# Editing a minibinder against a bacterial DUF86 protein

A histidine sits at the end of a helix in this bacterial DUF86 domain-containing protein, offering a binder both a flat ring to lean against and nitrogens for hydrogen bonding. Nearby, another target helix presents a leucine surrounded by charged and polar side chains. An 88-residue helical minibinder spans both features. Everything said here about binding, structures and outcomes alike, comes from computational prediction rather than measurement.

Target sequence: MLEPDVILAKVGNIQRCLRRISEVTDNDPDALNEIDKQDIFVLNLQRAIEATIDIATHVIASEGLGLATTIKENFKLLRDAGIIGDEVMKKMQSMVGFRNIAIHDYTSIDTDILKSILKNNLKDIEEFYTLILKRFNICKQN

Starting binder: SRLEAAAERAKQIIRDGGISEATILALLRETDEEVRRILAAGVSDEEALRRFAYAFGDEAWRIQQGPSVSEELKVRVLRVNKRVFALL

Computed backbone of the complex, before any changes:
Amino acid sequence: MLEPDVILAKVGNIQRCLRRISEVTDNDPDALNEIDKQDIFVLNLQRAIEATIDIATHVIASEGLGLATTIKENFKLLRDAGIIGDEVMKKMQSMVGFRNIAIHDYTSIDTDILKSILKNNLKDIEEFYTLILKRFNICKQN
Amino acid sequence: SRLEAAAERAKQIIRDGGISEATILALLRETDEEVRRILAAGVSDEEALRRFAYAFGDEAWRIQQGPSVSEELKVRVLRVNKRVFALL
């Protein structure tokens, strides 16, 4: 059974992470030239992505959509069920790609990639959870 | 080997003690000591080094998701993870 409070808790975590990113960077990609700010950005981005994955796995389990063998497959199962479209699936799978690199190969991440994510891709996470909230009629309570 | 023991200890510290400031600081201290040893003496067993790095990285990831861990401590964990993976 889908539990709205679980999803809302994860959305709240995402929103806190994105707010912290905005606080540290002032939404300016050049802030990421400073390593201390870059580290806080990466930490909060990783946490937001993990919470996004947690939302996806909760929906898959509660709706009986199958079993994913990889993290990226979670988003394919959501797409196959008609819950998200192809474009959102691809955006979330790209975020999983970043997450996999960040766990075990953080030193290889190009700062220009981080700047691009800050500038262009944080809204993709918001798009994903907004679709989930709408799809399952979950209302935020303040 | 020493690296195999270090990899096992990284897994055990969080498993046995849970996620707390004390267990995180213990993990970071032991990991920093191992990194310094490797930088000073090198390592001949690359697979053991990889296993050590991945064991620490998995625990670092769990800590970074922890709701009761301060951002300052999470950043310290992230920075040690960077140093560990730079050895590979």
């Amino acid at each position: 059974m889908l539990e709205p409070d679980v999803i809302l808790a994860k959305v709240g975590n995402i929103q806190r992470c994105l707010r912290r990113i905005s606080e540290v960077t002032d939404n300016d990609p050049d802030a990421l030239n400073e390593i201390d700010k870059q580290d806080i950005f990466v930490l909060n981005l990783q946490r937001a992505i993990e919470a996004t994955i947690d939302i996806a796995t909760h929906v898959i389990a509660s709706e009986g959509l199958g079993l994913a063998t990889t993290i990226k497959e979670n988003f394919k199962l959501l797409r196959d069920a008609g819950i998200i479209g192809d474009e959102v699936m691809k955006k979330m799978q790209s975020m999983v790609g970043f997450r996999n690199i960040a766990i075990h190969d953080y030193t290889s991440i190009d700062t220009d990639i981080l700047k691009s994510i800050l500038k262009n891709n944080l809204k993709d996470i918001e798009e994903f959870y907004t679709l989930i909230l709408k799809r399952f009629n979950i209302c935020k309570q303040n | 080997s020493r690296l195999e023991a270090a990899a096992e200890r990284a897994k055990q510290i969080i498993r046995d003690g849970g996620i707390s400031e004390a267990t995180i600081l213990a993990l970071l201290r032991e990991t920093d000591e191992e990194v310094r040893r490797i930088l000073a003496a090198g390592v001949s067993d690359e697979e053991a080094l990889r296993r050590f790095a991945y064991a620490f990285g998995d625990e670092a990831w769990r800590i970074q998701q922890g709701p009761s861990v301060s951002e300052e401590l999470k950043v310290r964990v992230l920075r040690v993870n960077k140093r560990v993976f730079a050895l590979l």

The binder meets the target with its third and fourth helices. From helix 3, Tyr54 and Asp58 engage the target's His104, while Trp61 lies against target Glu50 and Ile103. From helix 4, Leu78 covers target Leu43, Glu71 forms a salt bridge with target Arg20, and Arg79 and Lys82 face an acidic patch around target Asp39.

All edits are to the binder. Each mutant is made from, and compared with, the best design so far, called the incumbent.

## Glutamate 34 to serine

Changing glutamate 34 to serine leaves predicted binding about the same. The position lies in helix 2, where neither side chain keeps contact with the target, so the lost charge probably matters little to the interface. The starting design remains the incumbent.

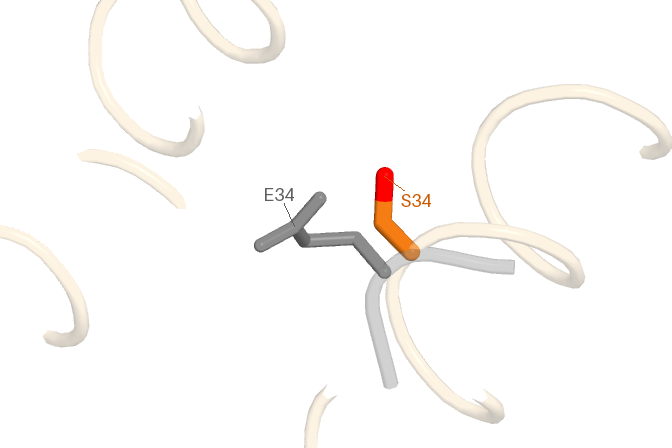
Glutamate 34 to serine, with the old side chain gray and the new one orange; target residues, blue in these close-ups, are too distant to appear here. These views use one predicted model apiece and draw its polar contacts as dashes; some don't hold up in repeat predictions, and the text doesn't count them.

## Tryptophan 61 to histidine and leucine 87 to methionine

Together, tryptophan 61 to histidine and leucine 87 to methionine give a predicted gain. Trp61 touches the target's Gln46, Glu50, Arg99 and Ile103 and hydrogen-bonds to Glu50. The smaller His61 keeps that bond and still rests against Glu50 and Ile103. Position 87, in helix 4, has no lasting target contact before or after.

A compact polar ring may suit these largely polar surroundings better than a bulky indole, although the effects of the two edits are not separated. Both carry forward.

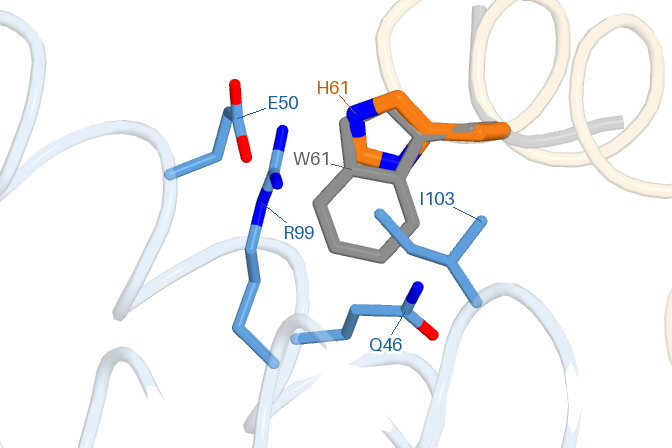
Tryptophan 61 to histidine, beside target Gln46, Glu50, Arg99 and Ile103.

## Glutamine 64 to methionine and asparagine 81 to methionine

This mutant changes glutamine 64 and asparagine 81 to methionine, and the predicted loss is large. In helix 3, Met64 lies against target Leu43 as the glutamine does, and its backbone bonds to target Arg47. In helix 4, Asn81 donates a hydrogen bond to the backbone of target Ile103, whereas Met81 only grazes Ala102 and Ile103. The binder also loses Asp58's bond to target His104 and Leu78's contact with target Leu43.

Methionine's side chain has no donor to offer the target backbone, a plausible cost, though this mutant cannot apportion the loss.

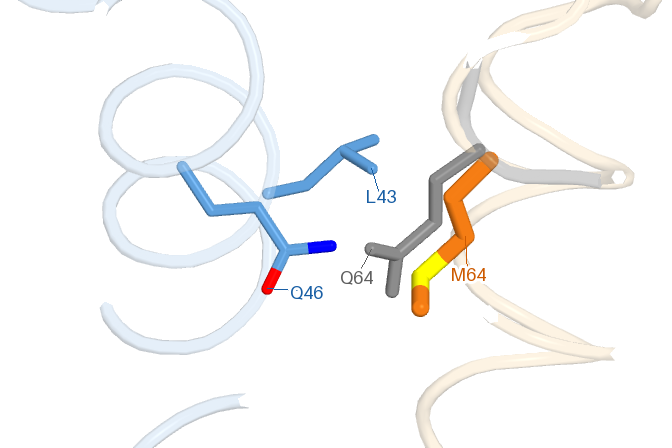
Glutamine 64 to methionine, near target Leu43 and Gln46.

## Lysine 74 to glycine

Editing lysine 74 to glycine produces a large predicted gain. Lys74, in helix 4, touches target Leu43 but brings its positive charge close to that of target Arg47. Gly74 scarcely reaches either. Meanwhile, helix 3 engages more fully: His61 meets target Gln46, the backbone of Gln64 bonds to target Arg47, and Gln65 settles against the same arginine.

Removing the lysine probably relieves repulsion, crowding or both. A side chain can touch the target and still cost more than it contributes. Gly74 joins the incumbent.

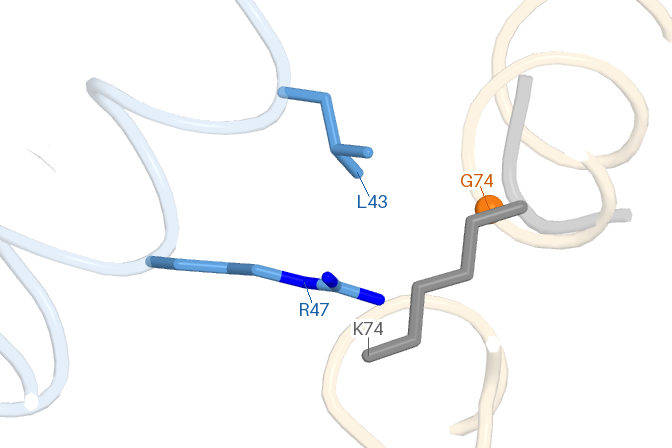
Lysine 74 to glycine, opposite target Leu43 and Arg47.

## Lysine 82 to tyrosine

With lysine 82 changed to tyrosine, the design suffers a large predicted loss. Lys82 forms a salt bridge with target Asp39 and lies along target Tyr106, while Tyr82 merely brushes Asp39 and Val42. Elsewhere on helix 4, Glu71 loses touch with target Leu43, and Phe85 with target Asp105 and Thr107. A rigid, neutral ring appears to be a poor substitute for a flexible cation beside this acidic patch.

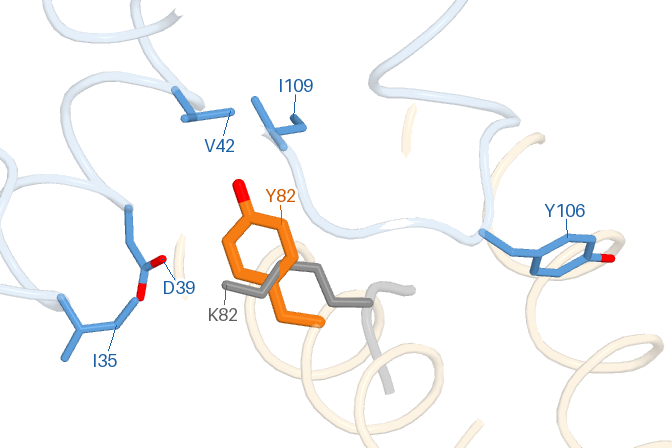
Lysine 82 to tyrosine, among target Ile35, Asp39, Val42, Tyr106 and Ile109.

## Leucine 78 to phenylalanine

Leucine 78 to phenylalanine brings a large predicted loss. In the incumbent, Leu78 nestles among the target's Asp39, Val42 and Leu43. The mutant cannot be placed reliably on the target, so its contacts are unknown. Both side chains are hydrophobic, which suggests a problem of shape: the broader ring may not fit where the branched leucine does.

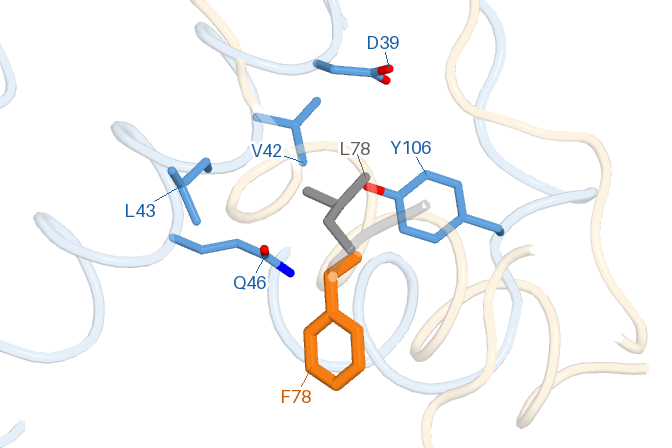
Leucine 78 to phenylalanine, overlaid on the incumbent's pose, with target Asp39, Val42, Leu43, Gln46 and Tyr106.

## Phenylalanine 85 to histidine

When phenylalanine 85 is changed to histidine, the result is a predicted loss. Near the end of helix 4, Phe85 spreads across target His104, Asp105 and Thr107. His85 gains a hydrogen bond to the backbone of His104, but its contact narrows to that residue. The new bond apparently fails to repay the loss of broader nonpolar coverage.

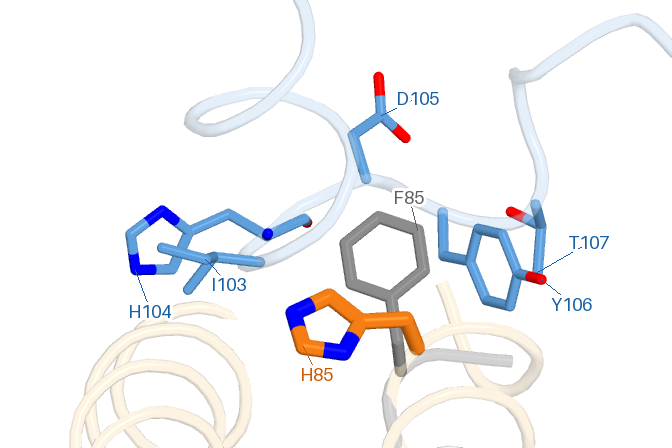
Phenylalanine 85 to histidine, against the target stretch from Ile103 to Thr107.

## Alanine 40 to glycine and glutamine 65 to tyrosine

Pairing alanine 40 to glycine with glutamine 65 to tyrosine leads to a large predicted loss. Binder position 40, in helix 2, has no stable target contact in either form. In helix 3, Tyr65 keeps the glutamine's contacts with target Arg47 and Glu50, adds Gln46, and bonds to the backbone of Arg47. On helix 4, however, Glu71 and Val75 part from target Leu43, and Phe85 from target Thr107.

The tyrosine may gain its contacts at the neighbouring helix's expense, or the glycine may destabilize helix 2. Either could explain the result.

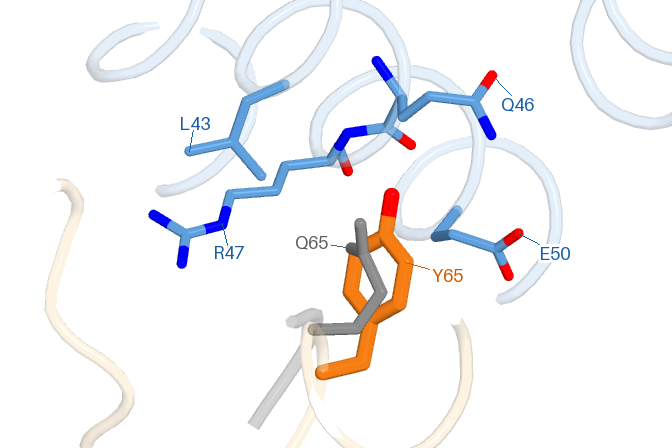
Glutamine 65 to tyrosine, with target Leu43, Gln46, Arg47 and Glu50.

## Lysine 82 to alanine and phenylalanine 85 to aspartate

For lysine 82 to alanine with phenylalanine 85 to aspartate, the predicted loss is large. Ala82 still touches target Tyr106 but cannot form the salt bridge to Asp39. Asp85 hydrogen-bonds to the backbone of target Tyr106 and Thr107 and to the Thr107 side chain, yet it gives up the ring's contact with His104 and sets a negative charge beside Asp105. Binder His61 also slips away from target Gln46.

The poorer charge pairing and missing ring plausibly outweigh the added hydrogen bonds.

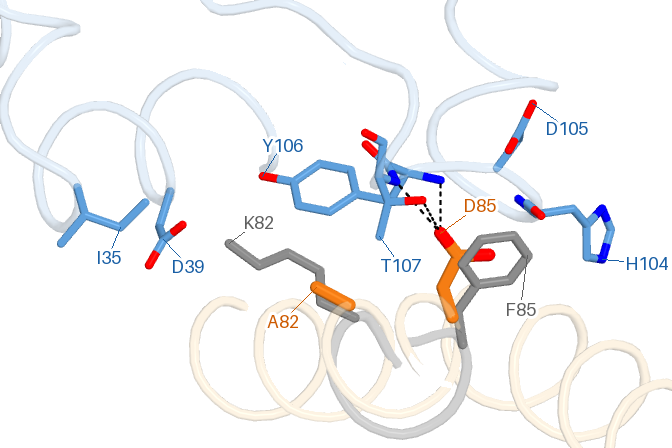
Lysine 82 to alanine and phenylalanine 85 to aspartate, with target Ile35, Asp39 and His104 through Thr107.

## Glutamine 64 to threonine and valine 75 to phenylalanine

The mutant carrying glutamine 64 to threonine and valine 75 to phenylalanine shows a large predicted loss. In the incumbent, Gln64 touches target Leu43 and bonds to Gln46 and, through its own backbone, to Arg47. Val75, in helix 4, fits against target Asp39, Ile40 and Leu43.

No dependable arrangement emerges for the mutant complex. Threonine is shorter than glutamine and less comfortable in a helix, while phenylalanine may overfill the valine's space, so either edit could be responsible.

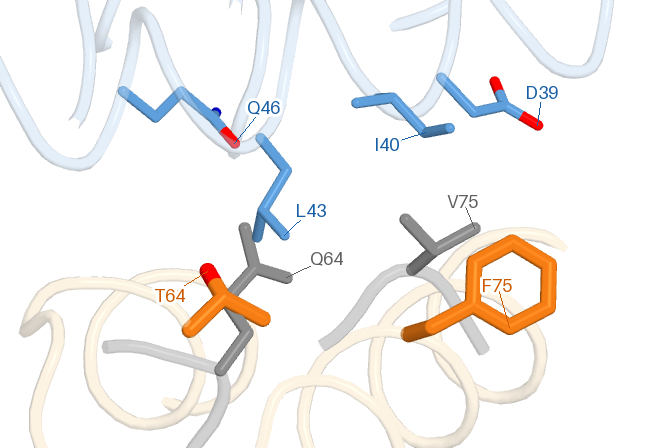
Glutamine 64 to threonine and valine 75 to phenylalanine, overlaid on the incumbent's pose, with target Asp39, Ile40, Leu43 and Gln46.

## Alanine 53 to arginine and asparagine 81 to glutamine

Changing alanine 53 to arginine and asparagine 81 to glutamine yields a predicted gain. Ala53, in helix 3, has no regular partner on the target, but Arg53 reaches the backbone of His104 with a hydrogen bond and forms a salt bridge with Asp105. Gln81, one methylene longer than asparagine, keeps the bond to the backbone of target Ile103 and adds a bond to that of Ala102.

Nearby contacts rearrange: binder Phe85 trades target Asp105 and Thr107 for Ile103, and binder Leu78 leaves target Leu43. Both longer side chains seem to reach useful polar partners, though their shares of the gain are unknown. Both enter the incumbent.

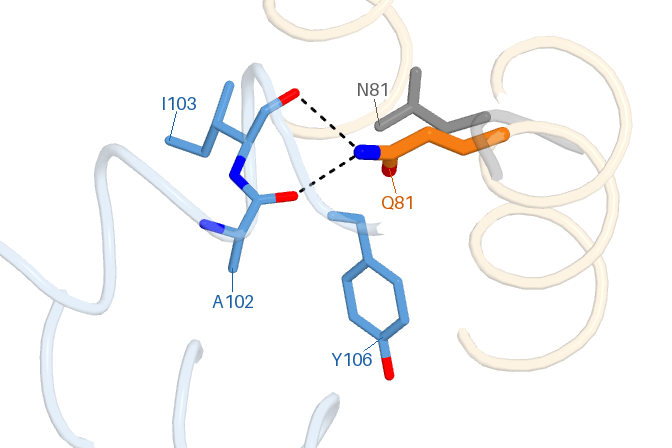
Asparagine 81 to glutamine, next to target Ala102, Ile103 and Tyr106.

## Glycine 57 to tyrosine and aspartate 58 to threonine

Glycine 57 to tyrosine, combined with aspartate 58 to threonine, causes a large predicted loss. Gly57, in helix 3, hardly meets target Ile103, whereas Tyr57 presses against both Ala102 and Ile103. Thr58 loses the aspartate's hydrogen bond and contact with target His104. The bonds from binder Arg53 and Gln81 to the backbone of target His104 and Ala102 also disappear, as does Leu78's contact with target Tyr106.

The added ring may wedge the surfaces apart, the histidine may need its carboxylate partner, or both.

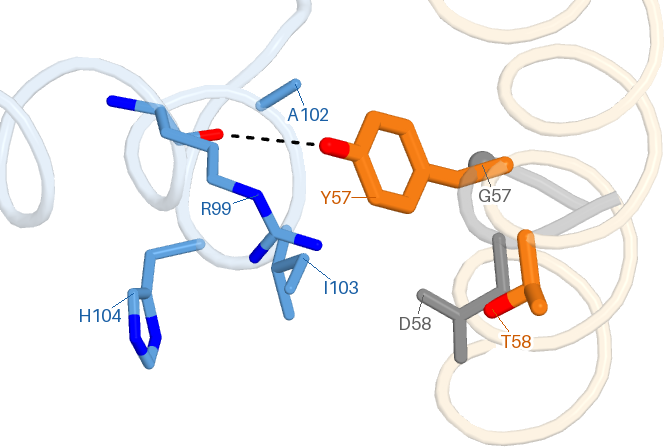
Glycine 57 to tyrosine and aspartate 58 to threonine, facing target Arg99, Ala102, Ile103 and His104.

## Valine 69 to isoleucine and lysine 82 to arginine

Valine 69 to isoleucine and lysine 82 to arginine together amount to a predicted loss. Loop residue 69 bonds to target Arg47 through its backbone in both designs. Arg82 preserves the salt bridge with target Asp39 and the contact with Tyr106, and also reaches Ile35 and Thr107. The backbone of binder Ser70 gains a bond to target Arg47, while Phe85 exchanges target Tyr106 for Asp105. These contacts do not explain the loss.

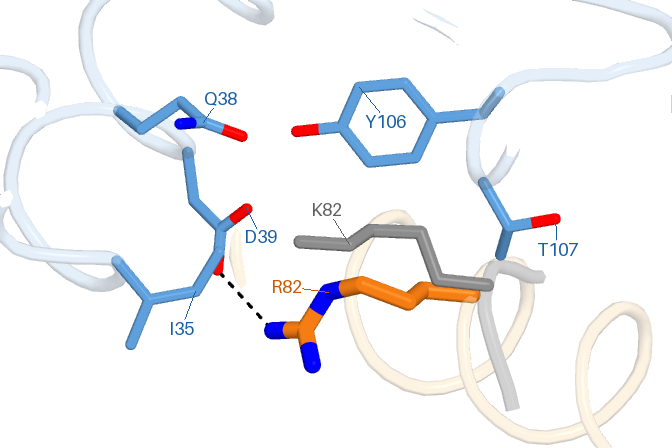
Lysine 82 to arginine, among target Ile35, Gln38, Asp39, Tyr106 and Thr107.

## Glutamine 64 to methionine and glutamine 81 to lysine

After glutamine 64 to methionine and glutamine 81 to lysine, predicted binding is essentially unchanged. Met64 retains the contact with target Leu43 and the backbone bond to Arg47. Lys81 bonds to the backbone of target Ala102 and Ile103 as glutamine does, although binder Phe85 loses touch with Ile103. The incumbent stays.

Because Met64 is tolerated here, the earlier double methionine loss more likely arises at position 81, though the backgrounds differ. Asparagine, glutamine and lysine can all donate side-chain hydrogen bonds, and methionine cannot.

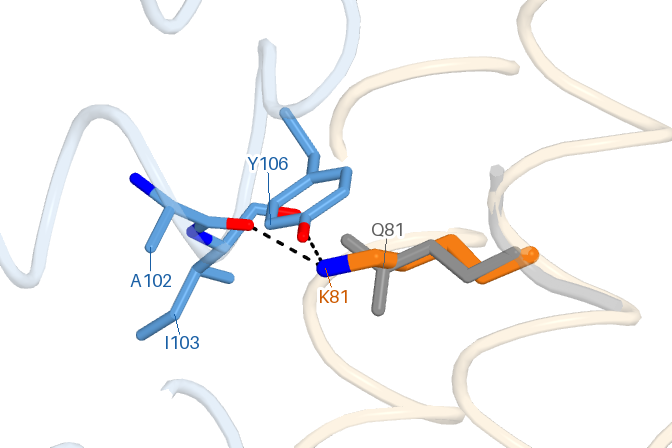
Glutamine 81 to lysine, beside target Ala102, Ile103 and Tyr106.

## Valine 69 to threonine

Editing valine 69 to threonine makes no appreciable predicted difference. Both residues hydrogen-bond to target Arg47 through the loop's backbone, which probably explains why a similarly shaped but more polar side chain is tolerated. The incumbent keeps Val69.

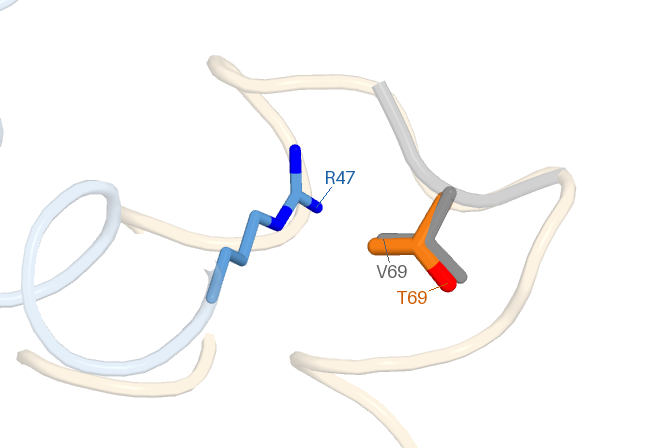
Valine 69 to threonine, near target Arg47.

## Glutamate 71 to leucine and lysine 82 to arginine

Combining glutamate 71 to leucine with lysine 82 to arginine incurs a large predicted loss. Glu71, early in helix 4, forms a salt bridge with target Arg20, bonds to Asn44 and touches Leu43, while Lys82 pairs with target Asp39. The mutant's position on the target is too uncertain to read contacts from.

Leucine can make neither of the glutamate's polar interactions. Since Arg82 also appears in a milder loss, Leu71 is a likely contributor, but it is not tested alone.

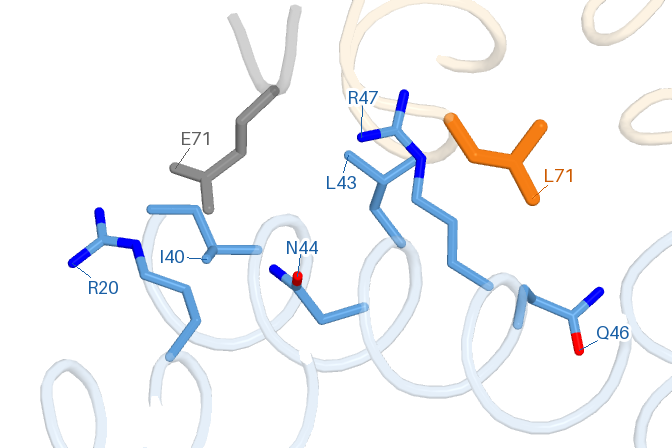
Glutamate 71 to leucine, overlaid on the incumbent's pose, with target residues including Arg20, Leu43 and Asn44.

## Histidine 61 to glutamate

From histidine 61 to glutamate comes a large predicted loss. His61 sits against target Gln46, Glu50 and Ile103 and hydrogen-bonds to Glu50. The mutant finds no convincing placement. In the incumbent's arrangement, Glu61 would face that target carboxylate with another, probably turning a hydrogen bond into repulsion.

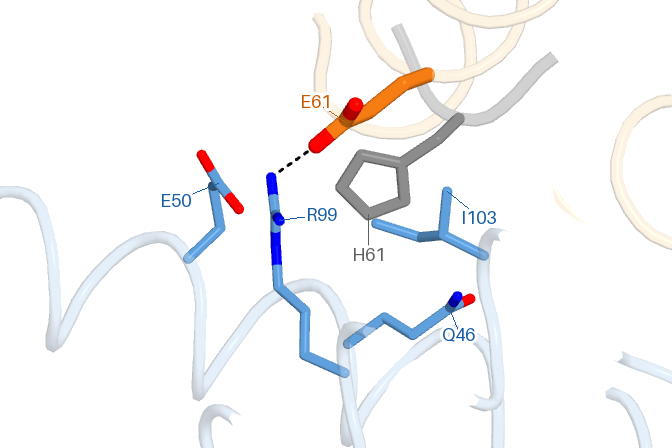
Histidine 61 to glutamate, with target Gln46, Glu50, Arg99 and Ile103.

## Glutamate 71 to serine

Shortening glutamate 71 to serine results in a large predicted loss. Ser71 keeps none of the glutamate's contacts with target Arg20, Leu43 and Asn44, and the binder shifts. Arg53 loses its bond to the backbone of target His104, His61 leaves target Gln46, and Leu78 leaves target Tyr106.

This single edit suggests that the long acidic side chain helps position the whole binder, consistent with the loss in the Leu71 mutant.

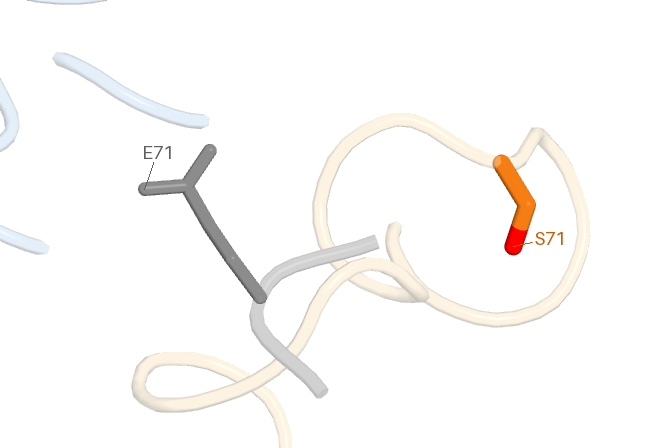
Glutamate 71 to serine, with the incumbent overlaid on the mutant's pose and no target residue near enough to draw.

## Histidine 61 to glutamine and glutamine 81 to lysine

With histidine 61 changed to glutamine and glutamine 81 to lysine, a large predicted loss follows. The incumbent bonds to target Glu50 through His61, and to the backbone of target Ala102 and Ile103 through Gln81. The mutant gives no trustworthy complex for comparison.

Lys81 is tolerated alongside Met64, so suspicion falls on Gln61. Glutamine is neutral and can donate a hydrogen bond, which suggests that this position also benefits from the ring that histidine and tryptophan provide.

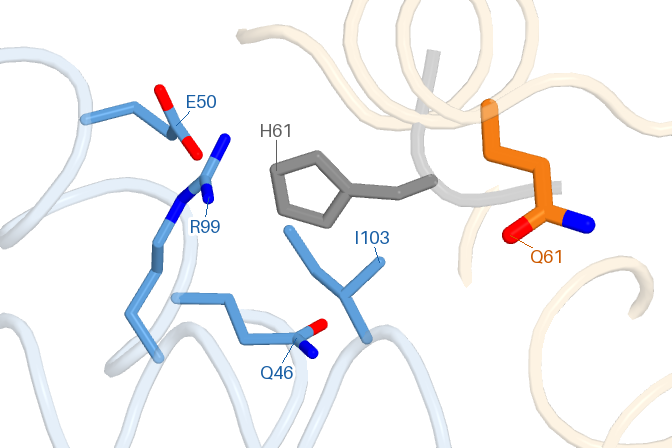
Histidine 61 to glutamine, beside target Gln46, Glu50, Arg99 and Ile103.

## The resulting design

The best design carries alanine 53 to arginine, tryptophan 61 to histidine, lysine 74 to glycine, asparagine 81 to glutamine and leucine 87 to methionine. It shows a large predicted gain over the start, and its interface is modelled with confidence.

Final binder: SRLEAAAERAKQIIRDGGISEATILALLRETDEEVRRILAAGVSDEEALRRFRYAFGDEAHRIQQGPSVSEELGVRVLRVQKRVFAML

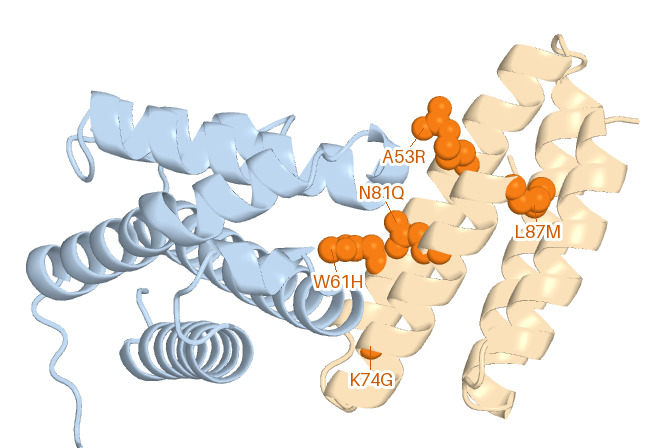
The whole final complex, with the target pale blue, the binder pale orange and the side chains that differ from the start as orange spheres.

## What this target wants from a binder

Along helix 4, the predictions favor matched charges: Glu71 facing target Arg20 and Asn44, and Lys82 facing target Asp39. Arg79 also pairs with target Asp36 and Asp39, though no mutant tests it. At position 74, close to target Arg47, glycine is strongly preferred to lysine. Val75 and Leu78 supply modestly sized hydrophobic groups against the target helix bearing Val42 and Leu43.

Around target His104, the favored design combines aromatic contact from Tyr54 and Phe85 with a hydrogen bond from Asp58. Arg53 pairs with target Asp105, and a donor such as glutamine or lysine at position 81 reaches the target backbone. Opposite target Glu50, position 61 appears to need a ring that can donate a hydrogen bond. Positions 64 and 69, which hold target Arg47 through their backbones, allow some variation.

The predictions argue against placing like charges opposite target Arg47, Glu50 or Asp105, and against giving up the salt bridges at binder positions 71 and 82. They also disfavor aromatic bulk at 78 and 82, and possibly at 57, 65 and 75, where it is tried only alongside other edits. Above all, they favor side chains that let both helices stay seated, since new local contacts often accompany a predicted loss when established ones give way.